Mutating a minibinder against Hamiltosporidium H/ACA ribonucleoprotein complex subunit 2

The chemical problem at this site was to cover exposed isoleucines, a leucine and a histidine while accommodating the acidic and polar groups around them. The target was H/ACA ribonucleoprotein complex subunit 2 from Hamiltosporidium, and the binder was a 91-residue helical miniprotein. All structures and binding effects here were computed, and none was measured.

Target sequence: MTTVNTKAHPLAEDDLSQKIFTTIQMLNDTNNIKIGANESVKCLNKGRAHLIVLAGDCEPFEISQHIPLICEDKNVPYVYIKSKSTLGKACNVSRSVIACAVFSDTESGCSRCEKFVKDIVKDIRL

Starting binder: GEELKRLKREAKELAAKIIERLIKIMEIYRNPSAEDMVEIIETLANIAKTTTNIERVKKTLELFREWLPMLEKGELIEAYIKEYGEEEENQ

This is the structural model for those sequences.
Amino acid sequence: MTTVNTKAHPLAEDDLSQKIFTTIQMLNDTNNIKIGANESVKCLNKGRAHLIVLAGDCEPFEISQHIPLICEDKNVPYVYIKSKSTLGKACNVSRSVIACAVFSDTESGCSRCEKFVKDIVKDIRL
Amino acid sequence: GEELKRLKREAKELAAKIIERLIKIMEIYRNPSAEDMVEIIETLANIAKTTTNIERVKKTLELFREWLPMLEKGELIEAYIKEYGEEEENQ
């Protein structure tokens, strides 16, 4: 049994995971990342989220299952990476992170966020 | 159809049960994570109420059926605090 839940789909493979990691670091530096599952849901409800990144090794997995459902309802793309530890490092915090959101302060979003998001989304394997 | 209406009714009923228990938890020890969970349940219940997609309602019901026993055992809030942490609230 791996630490990544089999329901963690879509799951980013190594190349895509590296791109996601780098993108989160860059966007966090420009204050375009909300860190945490609660902040991600708040962004989704406000219509400010452009992409949600989840950790596939969240335990128990059930506590994050609402986020994909909300994403699907709001038509926001989402993707899992394997490790909550890696996601925490991408967000530059000392703890694990089970979810984060690429967001903007305007409803229309920022064009840079949109370009990075489109680049990631094209590589997601469903 | 009739199946969609039945599933929506079940989702509304389960959401109400979960919220009722979360409110009791908030009254006992003023847990901020319980307040966050209420917002999540209300978001999901509204999705189930407004959608025409039966699979979205089925997924919502599945989640509520998983969460309710975890909440009754005290496991849901504990897991939530453990994985989410307070660091998220200081942004």

Binder helices 2 and 3 lay against the target helix carrying H66, L69, I70 and D73, while helix 4 reached target A37, N38, I63 and I98.

Trial 1 made I23V in helix 1, where the isoleucine had no steady target contact. The variant was a keeper, predicted to bind better, and was carried forward. Valine made no steady contact either, so the interface did not explain the gain.

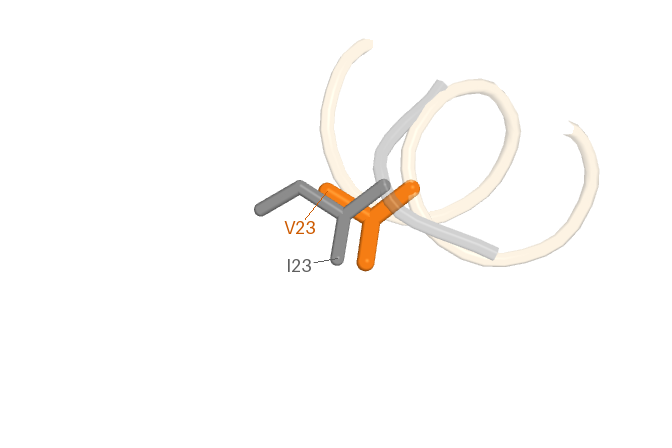
I23V, with no target residue near enough to draw; close-ups show old side chains gray, new ones orange and target residues blue. Each close-up shows one of several predicted models, with close polar atoms joined by dashes; the text counts only contacts that most of the models share.

Trial 2 combined I40V, R56K, M70V and Y84D. I40 had touched target H66, R56 target E72 and D73, and M70 target P60, while Y84 covered target A37, N38, I63 and I98. The predicted verdict was strongly unfavorable. The binder shifted, V70 left target P60, and D84 hydrogen-bonded to target A37 and N38 but abandoned both isoleucines. Trading hydrophobic cover for a charge may have hurt, though no mutation was isolated here.

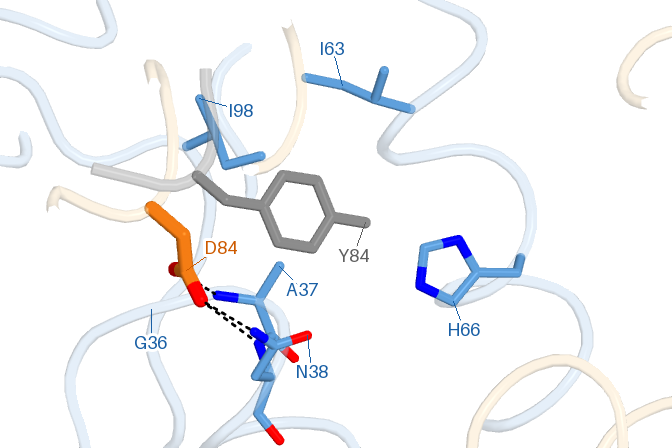
Y84D beside target A37, N38, I63 and I98.

Trial 3 tried Y80F in helix 4, removing a hydroxyl that hydrogen-bonded to target N38. Modelled binding appeared unaffected. The phenylalanine packed against target I63 instead, suggesting that the bond was dispensable or that the new packing compensated.

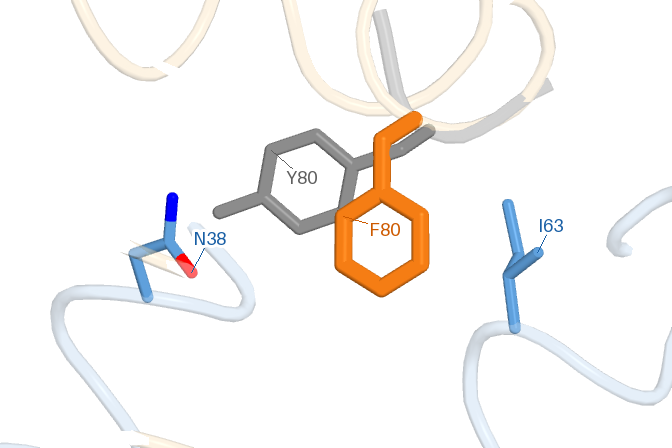
Y80F with target N38 and I63.

Trial 4 put D36K, I40L, L44D and I47M into helix 2. D36 had hydrogen-bonded to target N38, and the others together covered target H66, L69, I70 and D73. Against the best design so far, the variant was predicted to bind far more weakly. No reliable bound arrangement emerged. L44D was a plausible culprit, since burying a carboxylate against hydrophobic side chains costs it its water.

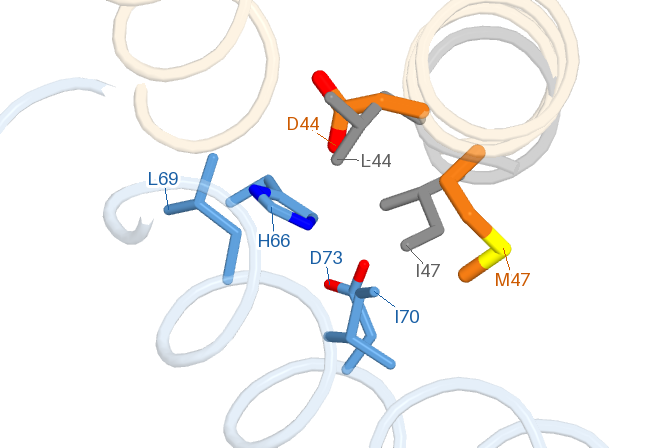
L44D and I47M with target H66, L69, I70 and D73.

Trial 5 made I40T, E66T, Y80S and Y84I. I40 had touched target H66, E66 sat near the like-charged target E62, and both tyrosines met target N38. The prediction was no gain, no loss. The threonines kept their predecessors' partners, S80 lost steady contact, and the backbone of I84 hydrogen-bonded to target R95. Neither tyrosine seemed indispensable, although relieving charge repulsion could have masked a cost.

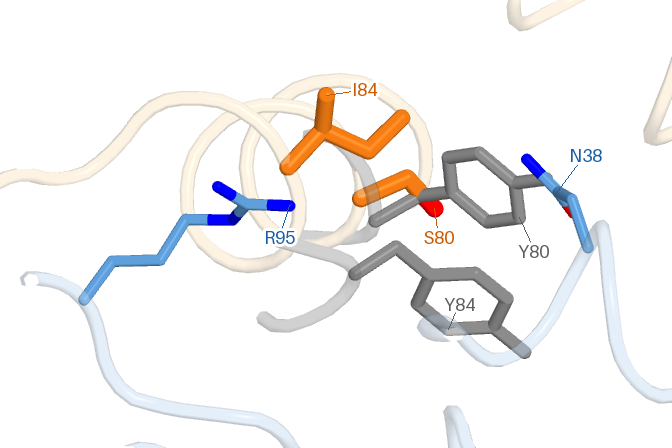
Y84I and Y80S with target N38 and R95, the old binder overlaid on the new pose.

Trial 6 combined L63A, E66Q, W67M and E89A. In helix 3, L63 had packed against target Q65 and H66, E66 against target E62, and W67 against target H66 while hydrogen-bonding to the target's E62 backbone. E89, in a loop, only grazed the target. The computed verdict was heavily unfavorable. The model could not place the binder with confidence, perhaps because two large side chains around the histidine had shrunk at once.

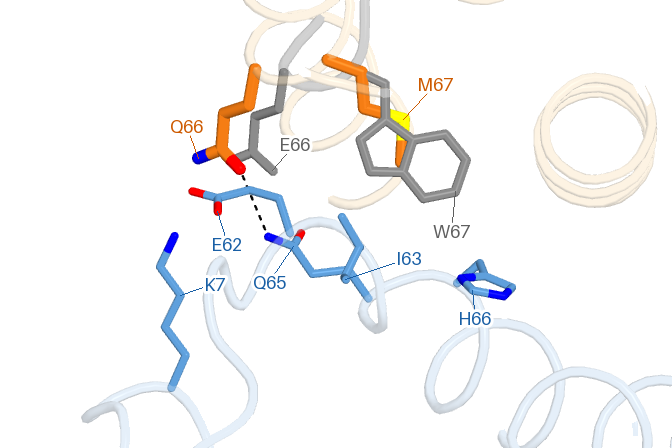
E66Q and W67M with target E62, Q65 and H66.

Trial 7 tested R56K alone in helix 3. The arginine had packed and formed a salt bridge with target D73, and hydrogen-bonded to the target's E72 backbone. With lysine, predicted binding appeared diminished. Only the salt bridge survived, suggesting that positive charge alone could not replace arginine's broader contact.

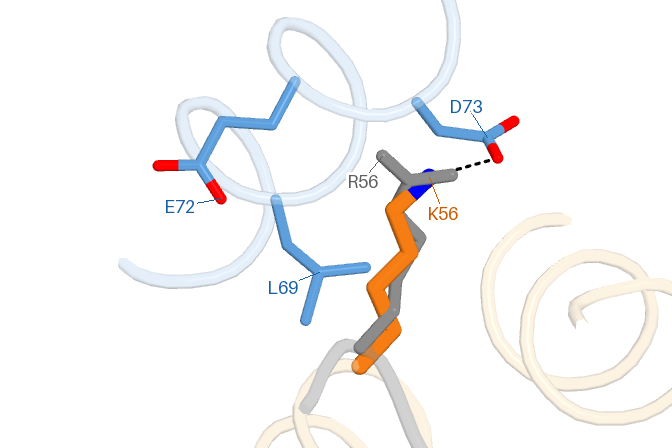
R56K with target L69, E72 and D73.

Trial 8 made D36N, R56H, T60W and E87D. D36 had bonded to target N38 and R56 to target E72 and D73, while T60 and E87 brushed target L69 and R95, respectively. This variant was expected to bind much more weakly than the best design so far. W60 spread over target H66, L69, I70 and D73, H56 hydrogen-bonded to target D73, and D87 paired with target R95. However, binder T43, L44 and I47 lost hydrophobic contacts, so the tryptophan may have crowded helix 2 away.

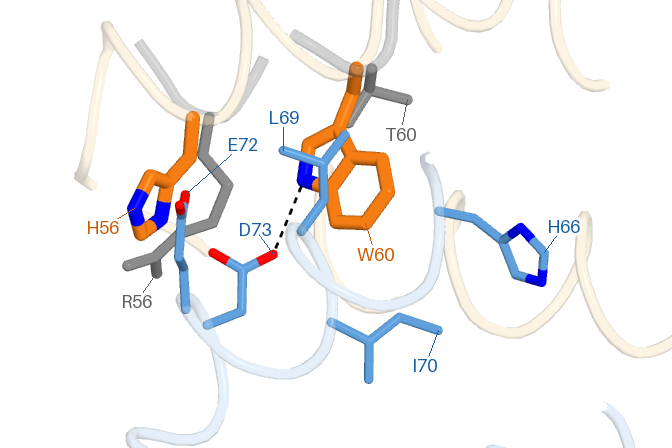
R56H and T60W with target H66, L69, I70, E72 and D73.

Trial 9 introduced G85E in helix 4, at a glycine without steady target contact. The variant was dropped, as it was predicted to bind worse. The glutamate found no steady partner, and binder E83 lost its packing on target E59, but the contacts offered no clear cause.

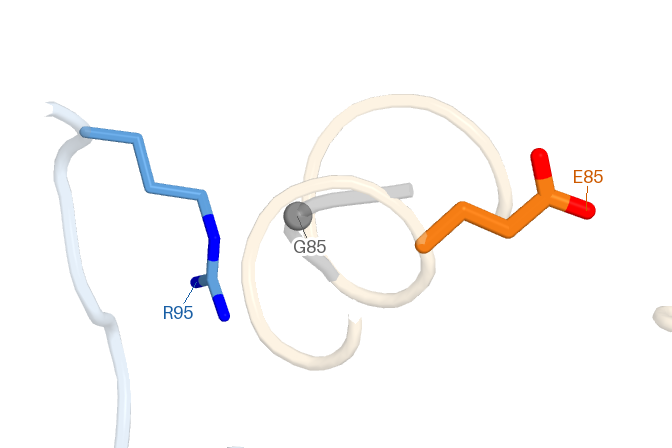
G85E near target R95.

Trial 10 combined I40F, T60G, E83N and Y84I. I40 had touched target H66, T60 grazed target L69, and E83 and Y84 both covered target I63 and I98, with E83 also forming a salt bridge to target K84. The modelled verdict was very unfavorable. F40 and I84 still packed on the target, but N83 made only a hydrogen bond to the target's E59 backbone. Since Y84I had been tolerated in trial 5, losing the glutamate was a likelier, though unproven, cause.

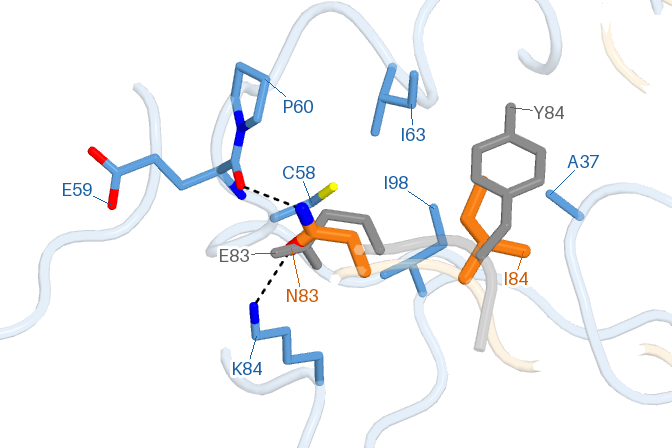
E83N and Y84I with target C58, E59, I63, K84 and I98.

Trial 11 made K8I, R56L, E88N and E89P. K8 had no steady contact, R56 held target E72 and D73, and both loop glutamates skimmed target R95. Predicted binding appeared unchanged. L56 packed against target L69, E72 and D73, and P89 against target R95. Packing could apparently stand in for the arginine's polar bonds.

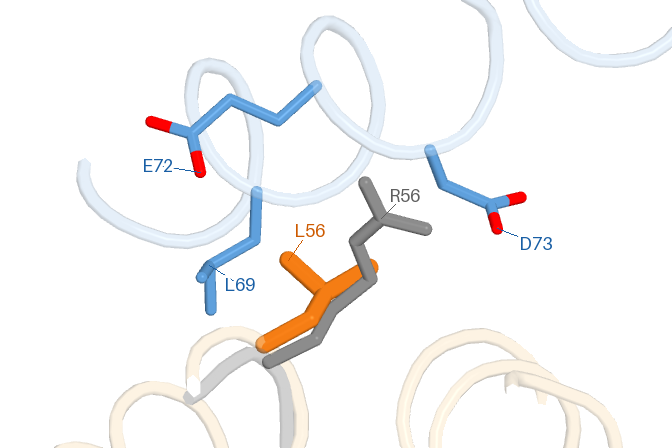
R56L with target L69, E72 and D73.

Trial 12 combined E3A, E27K, R56L and E66S. The first two sat in helix 1 without steady contacts, R56 again held target E72 and D73, and E66 lay against target E62. Compared with the best design so far, this variant was predicted to bind tighter, and all four mutations were carried forward. L56 packed on target E72 and D73, while S66 only brushed target E62. Shedding negative charge plausibly suited this acidic surface, but no single mutation could be credited.

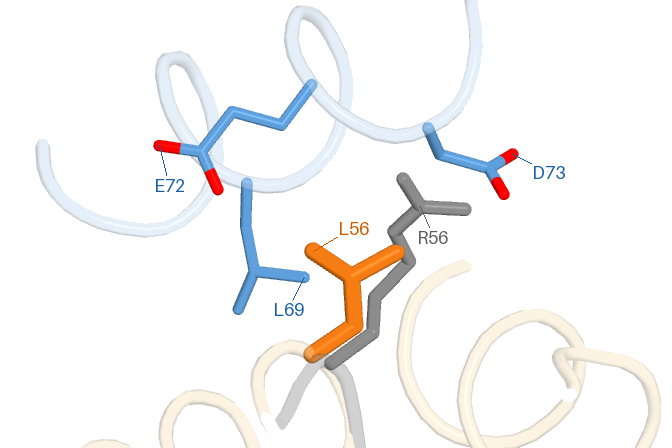
R56L beside target L69, E72 and D73.

Trial 13 revisited Y80F in the updated binder, where the tyrosine still bonded to target N38. The variant showed neither gain nor loss in predicted binding. F80 again packed on target I63, and binder D36 regained a bond to target N38, supporting the idea that the hydroxyl was optional.

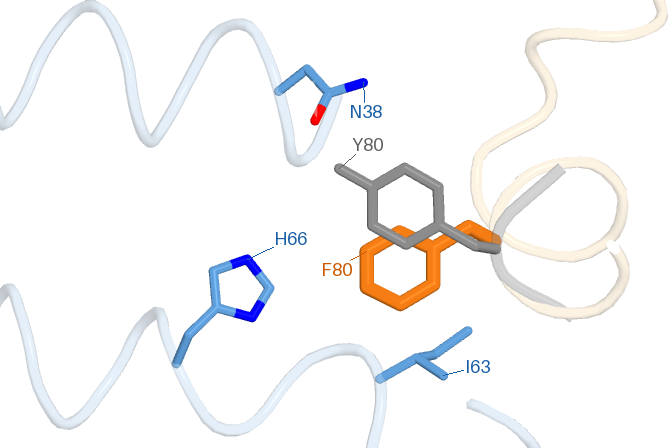
Y80F with target N38, I63 and H66.

Trial 14 made L56F, L76F, E83A and E86A. L56 had touched target E72 and D73, and E83 target C58, I63, I98 and K84, while L76 and E86 made only glancing contacts. The predicted verdict was sharply unfavorable. F56 traded target E72 for L69, F76 packed on target I63, and A86 on target R95. A83 kept only target I63, so the lost salt bridge and packing were again suspects.

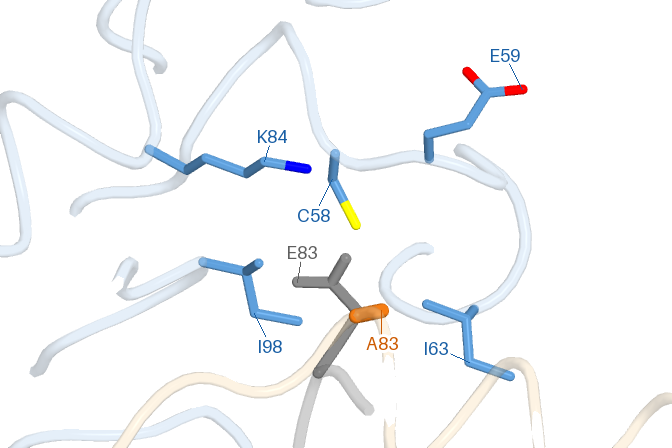
E83A with target C58, I63, K84 and I98.

Trial 15 tried K59R in helix 3, where lysine packed on target L69 and formed a salt bridge with target E72. Computed binding appeared much the same. Arginine kept the bridge, and binder I47 took over the leucine contact, so either cation seemed adequate.

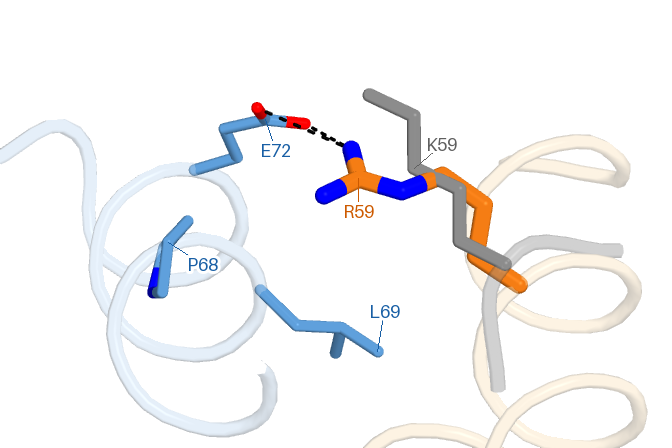
K59R with target P68, L69 and E72.

Trial 16 combined I40F, L56F, T60E and E83D. I40 had touched target H66, L56 target E72 and D73, and T60 marginally target L69, while E83 paired with target K84. Predicted binding was far weaker than for the best design so far. The binder moved, D83 merely grazed target G36 and A37, and binder T43 and I47 left target I70. Aspartate may have been too short, although the phenylalanines or the added acid could also have displaced the helices.

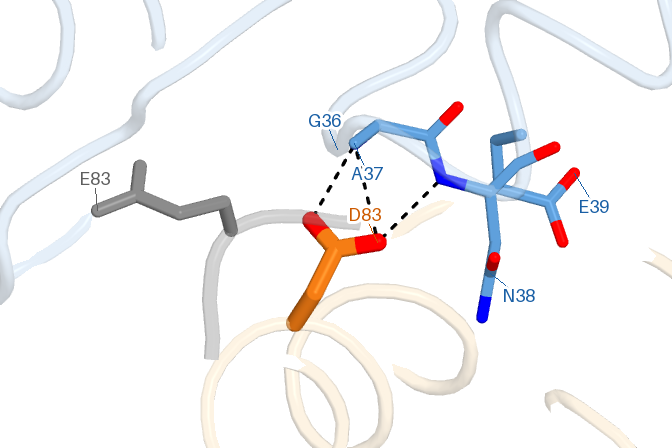
E83D with target G36, A37, N38 and E39, the old binder overlaid on the new pose.

The overall best came from trial 12 and carried E3A, I23V, E27K, R56L and E66S. It was predicted to bind better than the start, with a confidently modelled interface.

Final binder: GEALKRLKREAKELAAKIIERLVKIMKIYRNPSAEDMVEIIETLANIAKTTTNIELVKKTLELFRSWLPMLEKGELIEAYIKEYGEEEENQ

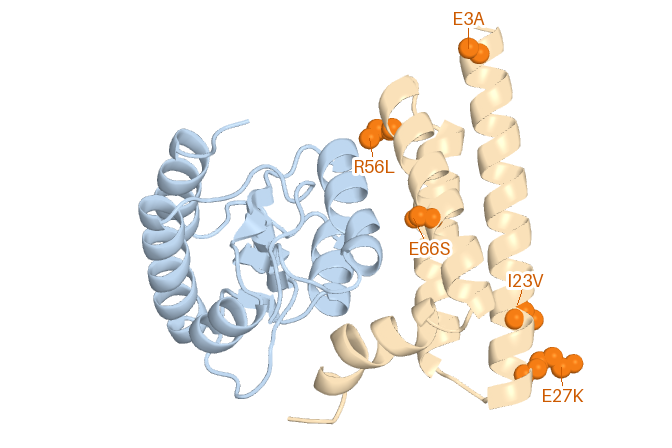
The final complex, with the target pale blue, the binder pale orange and side chains changed from the start as orange spheres.

For this target, the predictions favored hydrophobic cover over target H66, L69 and I70, supplied by binder I40, T43, L44, I47, L63 and W67. At the acidic edge, they favored leucine or arginine at binder position 56, either cation at 59 and, tentatively, a small neutral residue at 66. In helix 4, they favored keeping E83 opposite target K84, with tyrosine or phenylalanine at 80 and a hydrophobic side chain at 84.

They argued most directly against R56K and G85E. Aspartate at binder 44 or 84, phenylalanine at 40 or 56, tryptophan at 60, shrinking L63 and W67, and replacing E83 also looked worth avoiding, but those warnings came only from combined mutations.